# Antibody design against a Catovirus NFACT domain

The antibody Fv covers a surface of the NFACT RNA-binding domain-containing protein from Catovirus CTV1 where largely polar loops border a partly hydrophobic patch of strands. Every structure and outcome here is a computed prediction, with no experiment behind it.

Target sequence: MKKYTIEQTETTYEIFCGQNAQENWDIISDSEQNDIWFHLEDNPSPHVVLKTQGKKMCNIDKKIIYYCACVCKENSKFAKMNTVKMIYTEIKNVTKGEEVGSVHTKKVKKMKV

Starting Fv: VH: QVQLVQSGAEVKKPGSSVKVSCKASGGSISSNAVSWVRQAPGQGLEWMGWIRPARGSRNYAQKFQGRVIITADESSNTAYMELNSLKSEDTAVYYCAKGPYQDPYTIFSSSSYLFAIWGQGTMVTVSS VL: DIVLTQTPLSLPVSLGDQASISCRSSQSLLVGDYGSYLHWYLQKPGQSPKLLIYKASNRESGVPDRFSGSGSGTDFTLKISRVEAEDLGVYFCSQNFFSTSITFGAGTKLELK

Backbone model:
Amino acid sequence: MKKYTIEQTETTYEIFCGQNAQENWDIISDSEQNDIWFHLEDNPSPHVVLKTQGKKMCNIDKKIIYYCACVCKENSKFAKMNTVKMIYTEIKNVTKGEEVGSVHTKKVKKMKV
Amino acid sequence: QVQLVQSGAEVKKPGSSVKVSCKASGGSISSNAVSWVRQAPGQGLEWMGWIRPARGSRNYAQKFQGRVIITADESSNTAYMELNSLKSEDTAVYYCAKGPYQDPYTIFSSSSYLFAIWGQGTMVTVSS
Amino acid sequence: DIVLTQTPLSLPVSLGDQASISCRSSQSLLVGDYGSYLHWYLQKPGQSPKLLIYKASNRESGVPDRFSGSGSGTDFTLKISRVEAEDLGVYFCSQNFFSTSITFGAGTKLELK
Repeated sequence: MKKYTIEQTETTYEIFCGQNAQENWDIISDSEQNDIWFHLEDNPSPHVVLKTQGKKMCNIDKKIIYYCACVCKENSKFAKMNTVKMIYTEIKNVTKGEEVGSVHTKKVKKMKV
Repeated sequence: QVQLVQSGAEVKKPGSSVKVSCKASGGSISSNAVSWVRQAPGQGLEWMGWIRPARGSRNYAQKFQGRVIITADESSNTAYMELNSLKSEDTAVYYCAKGPYQDPYTIFSSSSYLFAIWGQGTMVTVSS
Repeated sequence: DIVLTQTPLSLPVSLGDQASISCRSSQSLLVGDYGSYLHWYLQKPGQSPKLLIYKASNRESGVPDRFSGSGSGTDFTLKISRVEAEDLGVYFCSQNFFSTSITFGAGTKLELK
């Protein structure tokens, strides 16, 4: 499981990236409801979670959101593509699927990185 | 036991358009991606694109970008493929295919975009 | 696009023979511990294709156990231990490693000598 940190003012955000199907589920199980989950849209992808320390998504700087999406892309098979479609949502919207490492959610925000 | 039933054969002139339907029964059209795959006479299989109705996402093969439109109507449990600016080389059998059941909002799994269930095929002949 | 190269393109057999069909991918189809995203289909004369094997080695429900798939990454094999008349037709390998670029091999025609 890869770990990244990003500092803003006096807040240190932790970011976790799964390296296999089980770690992708473990990251979700270890997350809080307002933590933010990232994944490629419609493609195989590592799962990335930003630990928000209870902050809601609307209170997270967009630059941090962008950084997490880049972490997800960098660790995917799509790292070298010019632009990839990304999705993200709060962990409370994410449910484990049937297959290890799979998830489903109705509520996603979209971006490109 | 999902079944896919397609609309009947069509004869079209070059430059025109065709719209093929694919109705699901025994399960929801939204339970996995619906793909369109074609096969010219005596040739192999060629993927055209897919739609995920519940998520509103779709992708087209680069070869068909700008000519193909894939849609779905969840209320009628039917997917559609429209191919525009038809040429004689578009003469083919057009298949719809979908994966086995999965939650419509599954982000990705090993069964995503798998062609476990196929329609019977629709012959589209393009001739002047 | 990922190119799948099937060999042979035509495979004449007698009933009861063992048959072996190769599929080689232009790049690795392996996604960590998720497996290889290579699938096998049979198209019998006058019929729609039918899924036989998914993710290299998993038999689809209702497929006889005389069919087996093997391989990982770039090199894959479909074997039929004892060819029966109902097995005649064209076998295609396919990859969905990239959901934006699903491709098929050219096919291998299994036919009687």

HC and LC mark the binder's heavy and light chains, each numbered sequentially. The parent sequence is the best design so far.

## 1. S to G at HC position 57

HC S57, in CDR-H2, grazes target E41 and D42. If glycine is introduced here, binding is predicted to weaken, so the parent sequence stays.

The mutant has no reliable pose. Glycine may loosen the loop, but such faint contacts do not explain the loss.

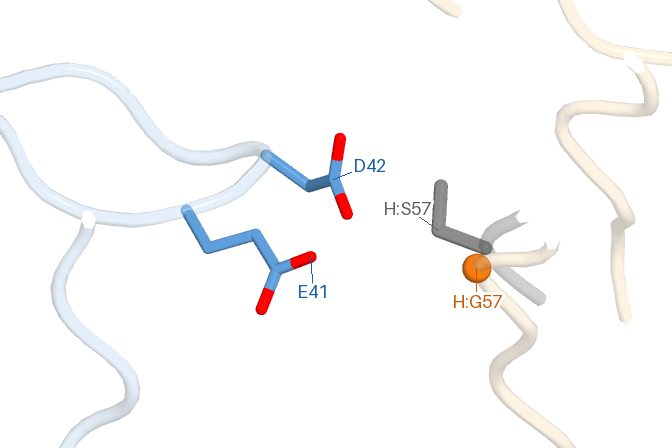
S to G at HC position 57 near target E41 and D42, with the old side chain gray, the new residue orange and the target blue. In every panel, a dashed line is a polar contact in that particular model; the text goes by what most predictions agree on, which may be fewer bonds.

## 2. F to L at HC position 108

HC F108, in CDR-H3, lies against target D42, N43 and P44. The leucine mutant is a far weaker predicted hit than the parent sequence and is dropped.

Its placement is uncertain. Leucine plausibly gives up the ring's broad contact and supplies nothing in exchange.

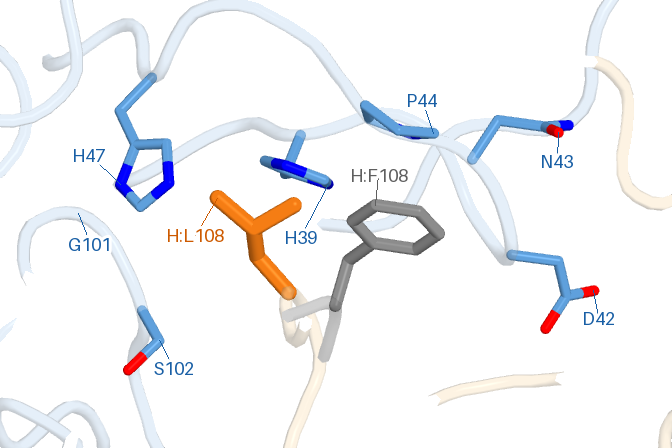
F to L at HC position 108, with target H39, D42, N43, P44 and H47.

## 3. S to D at HC position 57

This replacement puts an acid in place of the serine that skims target E41 and D42. Relative to the parent sequence, predicted binding deteriorates sharply, and serine stays.

No dependable complex emerges. Repulsion from the two target acids could explain why aspartate fares worse than glycine.

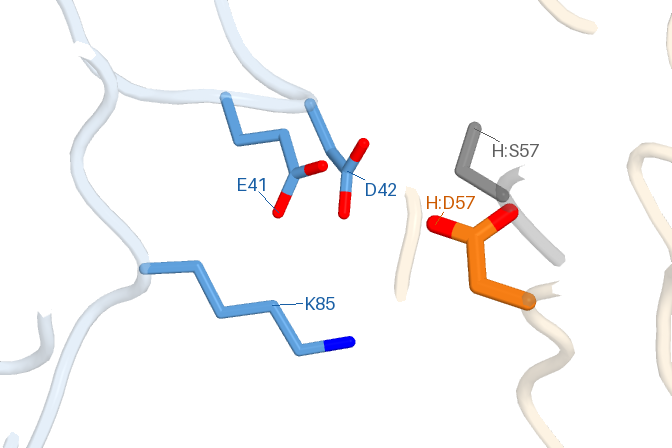
S to D at HC position 57, with target E41, D42 and K85.

## 4. S to K at LC position 99

LC S99, in CDR-L3, hydrogen-bonds to the backbone of target D42 and, through both side chain and backbone, to target N43. With lysine, the mutant is expected to rank far below the parent sequence and is set aside.

Its binding mode is unresolved. A long side chain probably cannot reproduce serine's close-range bonds.

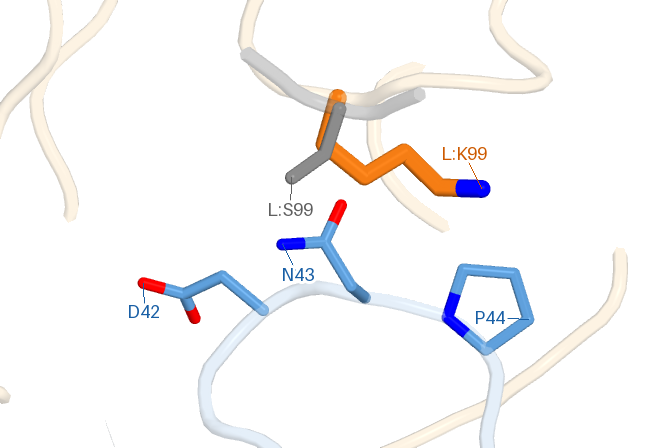
S to K at LC position 99, with target D42, N43 and P44.

## 5. I to E at HC position 107 and D to L at LC position 33

HC I107 nestles among target W37, H39, I87, V103 and T105, pairing backbones with V103. LC D33 touches target N20 and bonds to the A21 backbone. If both replacements are introduced, modelled binding weakens greatly, and neither is kept.

There is no trustworthy pose. Burying a charge in the hydrophobic patch is a likely cost, although the two effects cannot be separated.

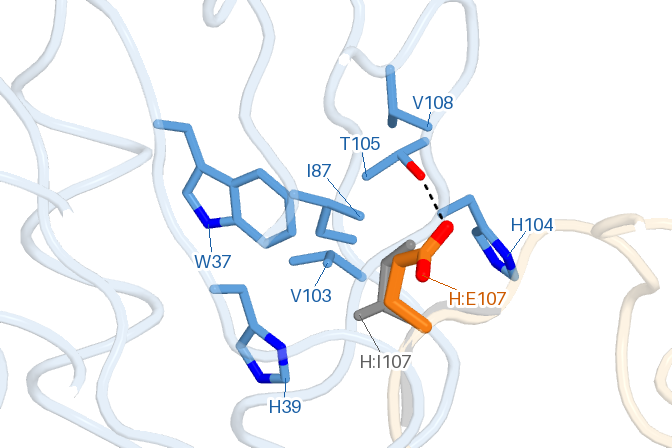
I to E at HC position 107, with target W37, H39, I87, V103 and T105.

## 6. T to I at HC position 106 and F to D at HC position 108

HC T106 brushes target V103 and H104, while HC F108 covers target D42 through P44. The double mutant is a stronger predicted hit and becomes the parent sequence.

HC I106 now rests against target V103 and H104, and HC D108 hydrogen-bonds to target H39 and H47. Among other shifts, HC R52 loses its salt bridge to target D42. Added hydrophobic contact and an acid suited to the histidines may both help, but neither replacement is tested alone.

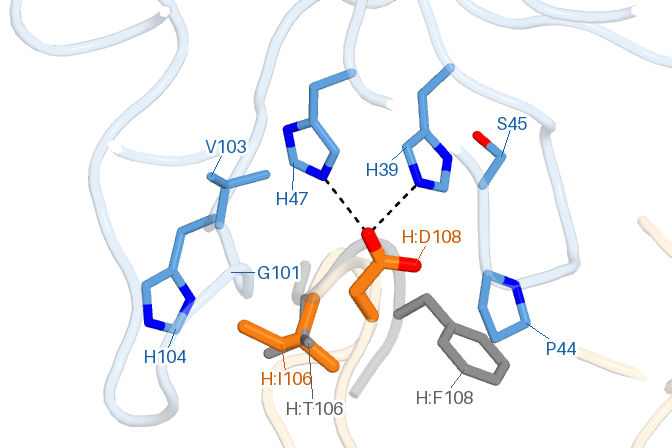
T to I at HC position 106 and F to D at HC position 108, with target H39, H47, V103 and H104.

## 7. V to D at LC position 31

LC V31, in CDR-L1, makes only glancing contact with target P44 and K77. Relative to the parent sequence, computed binding improves, and aspartate is carried forward.

LC D31 forms a salt bridge with target K77, the likely source of the gain. Contacts also shift around target T105, whose backbone gains a bond from HC R55.

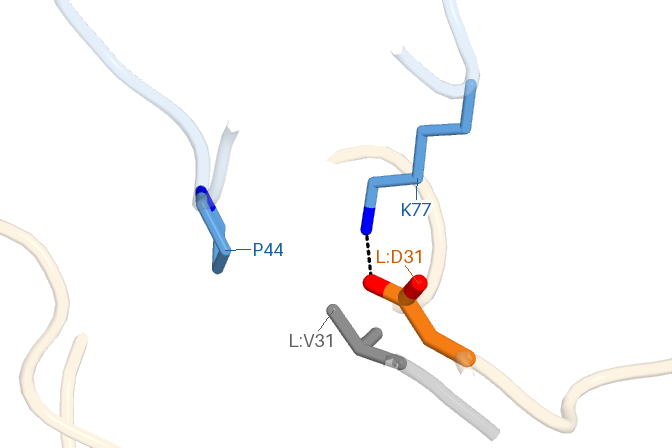
V to D at LC position 31, with target P44 and K77.

## 8. D to Y at LC position 33

LC D33 hydrogen-bonds to the backbone of target A21. With tyrosine, the mutant is predicted to rank above the parent sequence and takes its place.

LC Y33 lies across target N20, S45 and P46, and HC D108 adds contact with target P44. The ring's broad packing seems to outweigh the lost bond.

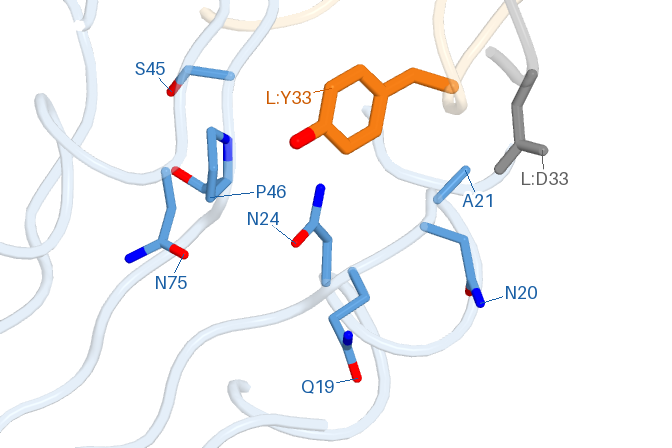
D to Y at LC position 33, with target N20, A21, S45 and P46.

## 9. S to E at LC position 99

LC S99 still bonds to target N43 and the D42 backbone. If glutamate is introduced, binding is expected to weaken, so serine remains.

LC E99 retains a bond to target N43, touches P44 and forms a salt bridge with K77, but serine's backbone-mediated bonds disappear. As with lysine, the result suggests that compact fit matters more here than charge.

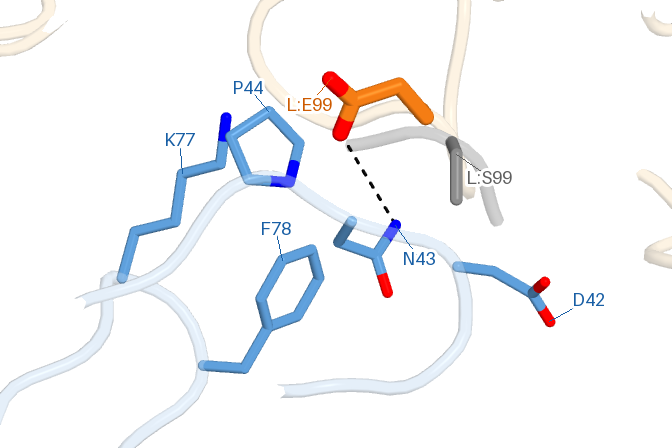
S to E at LC position 99, with target D42, N43, P44 and K77.

## 10. D to T at LC position 31

LC D31 holds the salt bridge to target K77. The threonine mutant is a weaker predicted hit than the parent sequence and is not kept.

LC T31 makes no lasting contact with the target. HC R55 trades its bond to target T105 for a salt bridge with target D42, which apparently does not compensate.

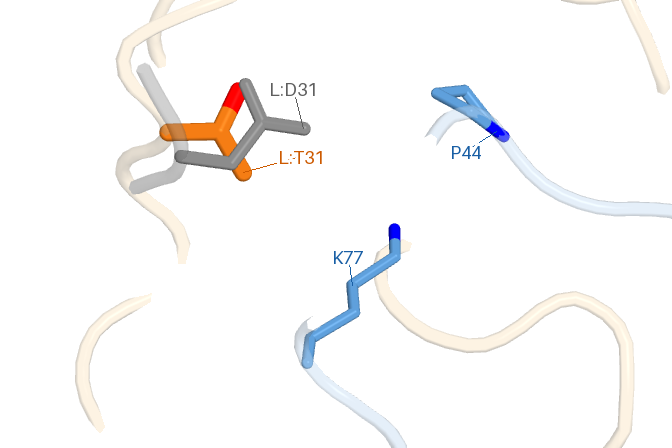
D to T at LC position 31, with target P44 and K77.

## 11. D to W at LC position 31

An aromatic side chain replaces the aspartate paired with target K77. Modelled binding deteriorates steeply relative to the parent sequence, which stands.

LC W31 leans on target S76 and K77 without a salt bridge. LC Y33 loses target S45 and P46, and HC D108 loses a bond to the S45 backbone. Bulk probably disturbs these neighbours, adding to the cost of removing the charge.

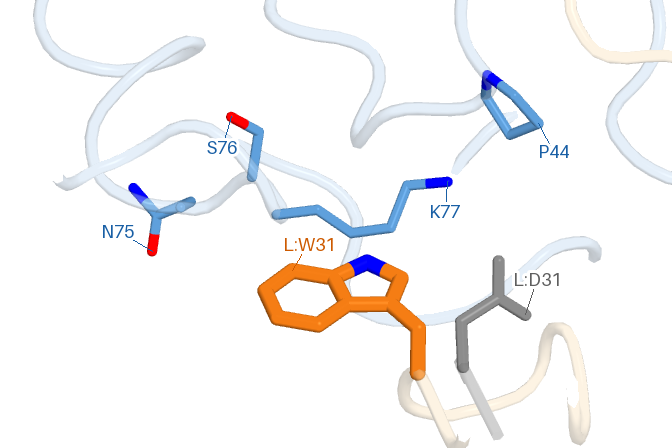
D to W at LC position 31, with target P44, N75, S76 and K77.

## 12. F to W at LC position 98

LC F98 sits against target K77 and F78. With tryptophan, the mutant is predicted to rank below the parent sequence, so phenylalanine stays.

LC W98 touches the same residues, so local contacts do not explain the result. The larger ring may shift the interface: HC Y105 loses target K106 and LC Y33 loses target S45, though polar contacts form elsewhere.

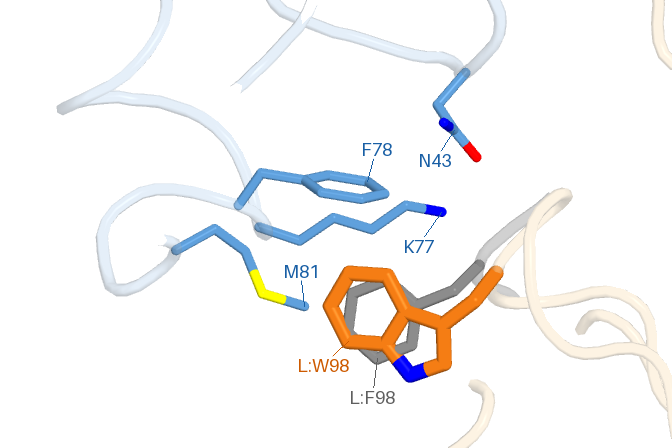
F to W at LC position 98, with target N43, K77, F78 and M81.

## 13. Y to I at HC position 113 and K to R at LC position 55

HC Y113 presses against target D42 and bonds to its backbone, while LC K55 only just reaches target E99. If both replacements are introduced, computed binding weakens, and both are discarded.

Neither new residue holds a stable target contact. Losing the tyrosine is the more plausible cause, but no mutant isolates it.

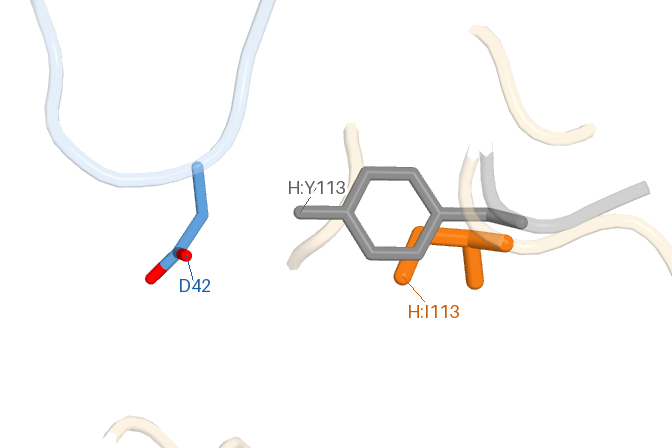
Y to I at HC position 113, with target D42.

## 14. W to F at HC position 50 and D to Y at HC position 103

HC W50 contacts target D42, and HC D103 contacts target H104. This mutant is a much weaker predicted hit, leaving the parent sequence unchanged.

It cannot be placed with confidence. The smaller ring may give less support, or tyrosine may crowd the histidine, but the cause is unresolved.

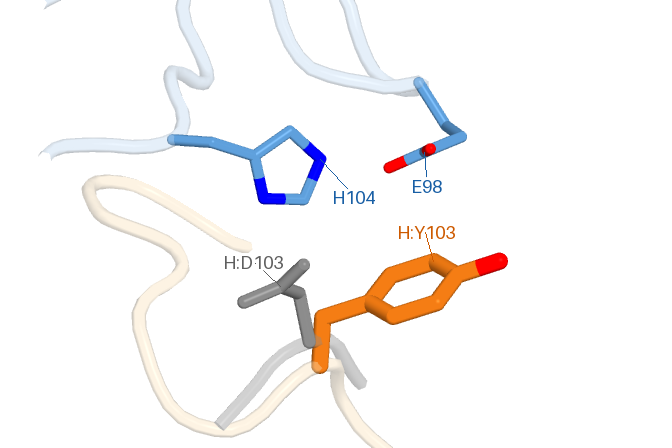
D to Y at HC position 103, with target E98 and H104.

## The resulting design

The best design is mutant 8, carrying HC I106, HC D108, LC D31 and LC Y33. Its predicted binding is far better than the starting Fv's, and its interface is modelled with confidence.

Final Fv: VH: QVQLVQSGAEVKKPGSSVKVSCKASGGSISSNAVSWVRQAPGQGLEWMGWIRPARGSRNYAQKFQGRVIITADESSNTAYMELNSLKSEDTAVYYCAKGPYQDPYIIDSSSSYLFAIWGQGTMVTVSS VL: DIVLTQTPLSLPVSLGDQASISCRSSQSLLDGYYGSYLHWYLQKPGQSPKLLIYKASNRESGVPDRFSGSGSGTDFTLKISRVEAEDLGVYFCSQNFFSTSITFGAGTKLELK

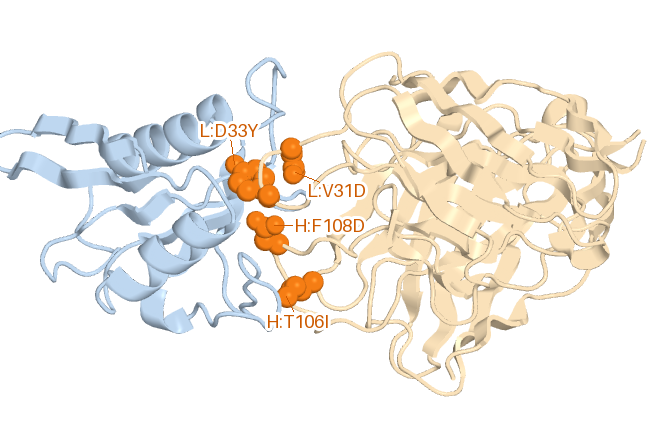
The whole final complex, with the target pale blue, the binder pale orange and side chains that differ from the start as orange spheres.

## What this target wants from a binder

In CDR-H3, the predictions favor a hydrophobic residue at HC 107 against target W37, H39, I87 and V103. Beside it, they favor isoleucine at HC 106 on target H104 together with aspartate at HC 108 facing target H39 and H47, a choice supported only as a pair.

On the light chain, they favor an acid at LC 31 for target K77, tyrosine at LC 33 over target N20, S45 and P46, and phenylalanine at LC 98 against target K77 and F78. Target D42 and N43 appear best served by a small hydrogen-bonding serine at LC 99. HC W50 and HC Y113 also meet target D42 and seem worth keeping, though that evidence, like that for HC I107, comes from double mutants.

The predictions disfavor glycine or aspartate at HC 57, leucine at HC 108, long charged side chains at LC 99, loss of the acid at LC 31, and tryptophan at LC 31 or LC 98.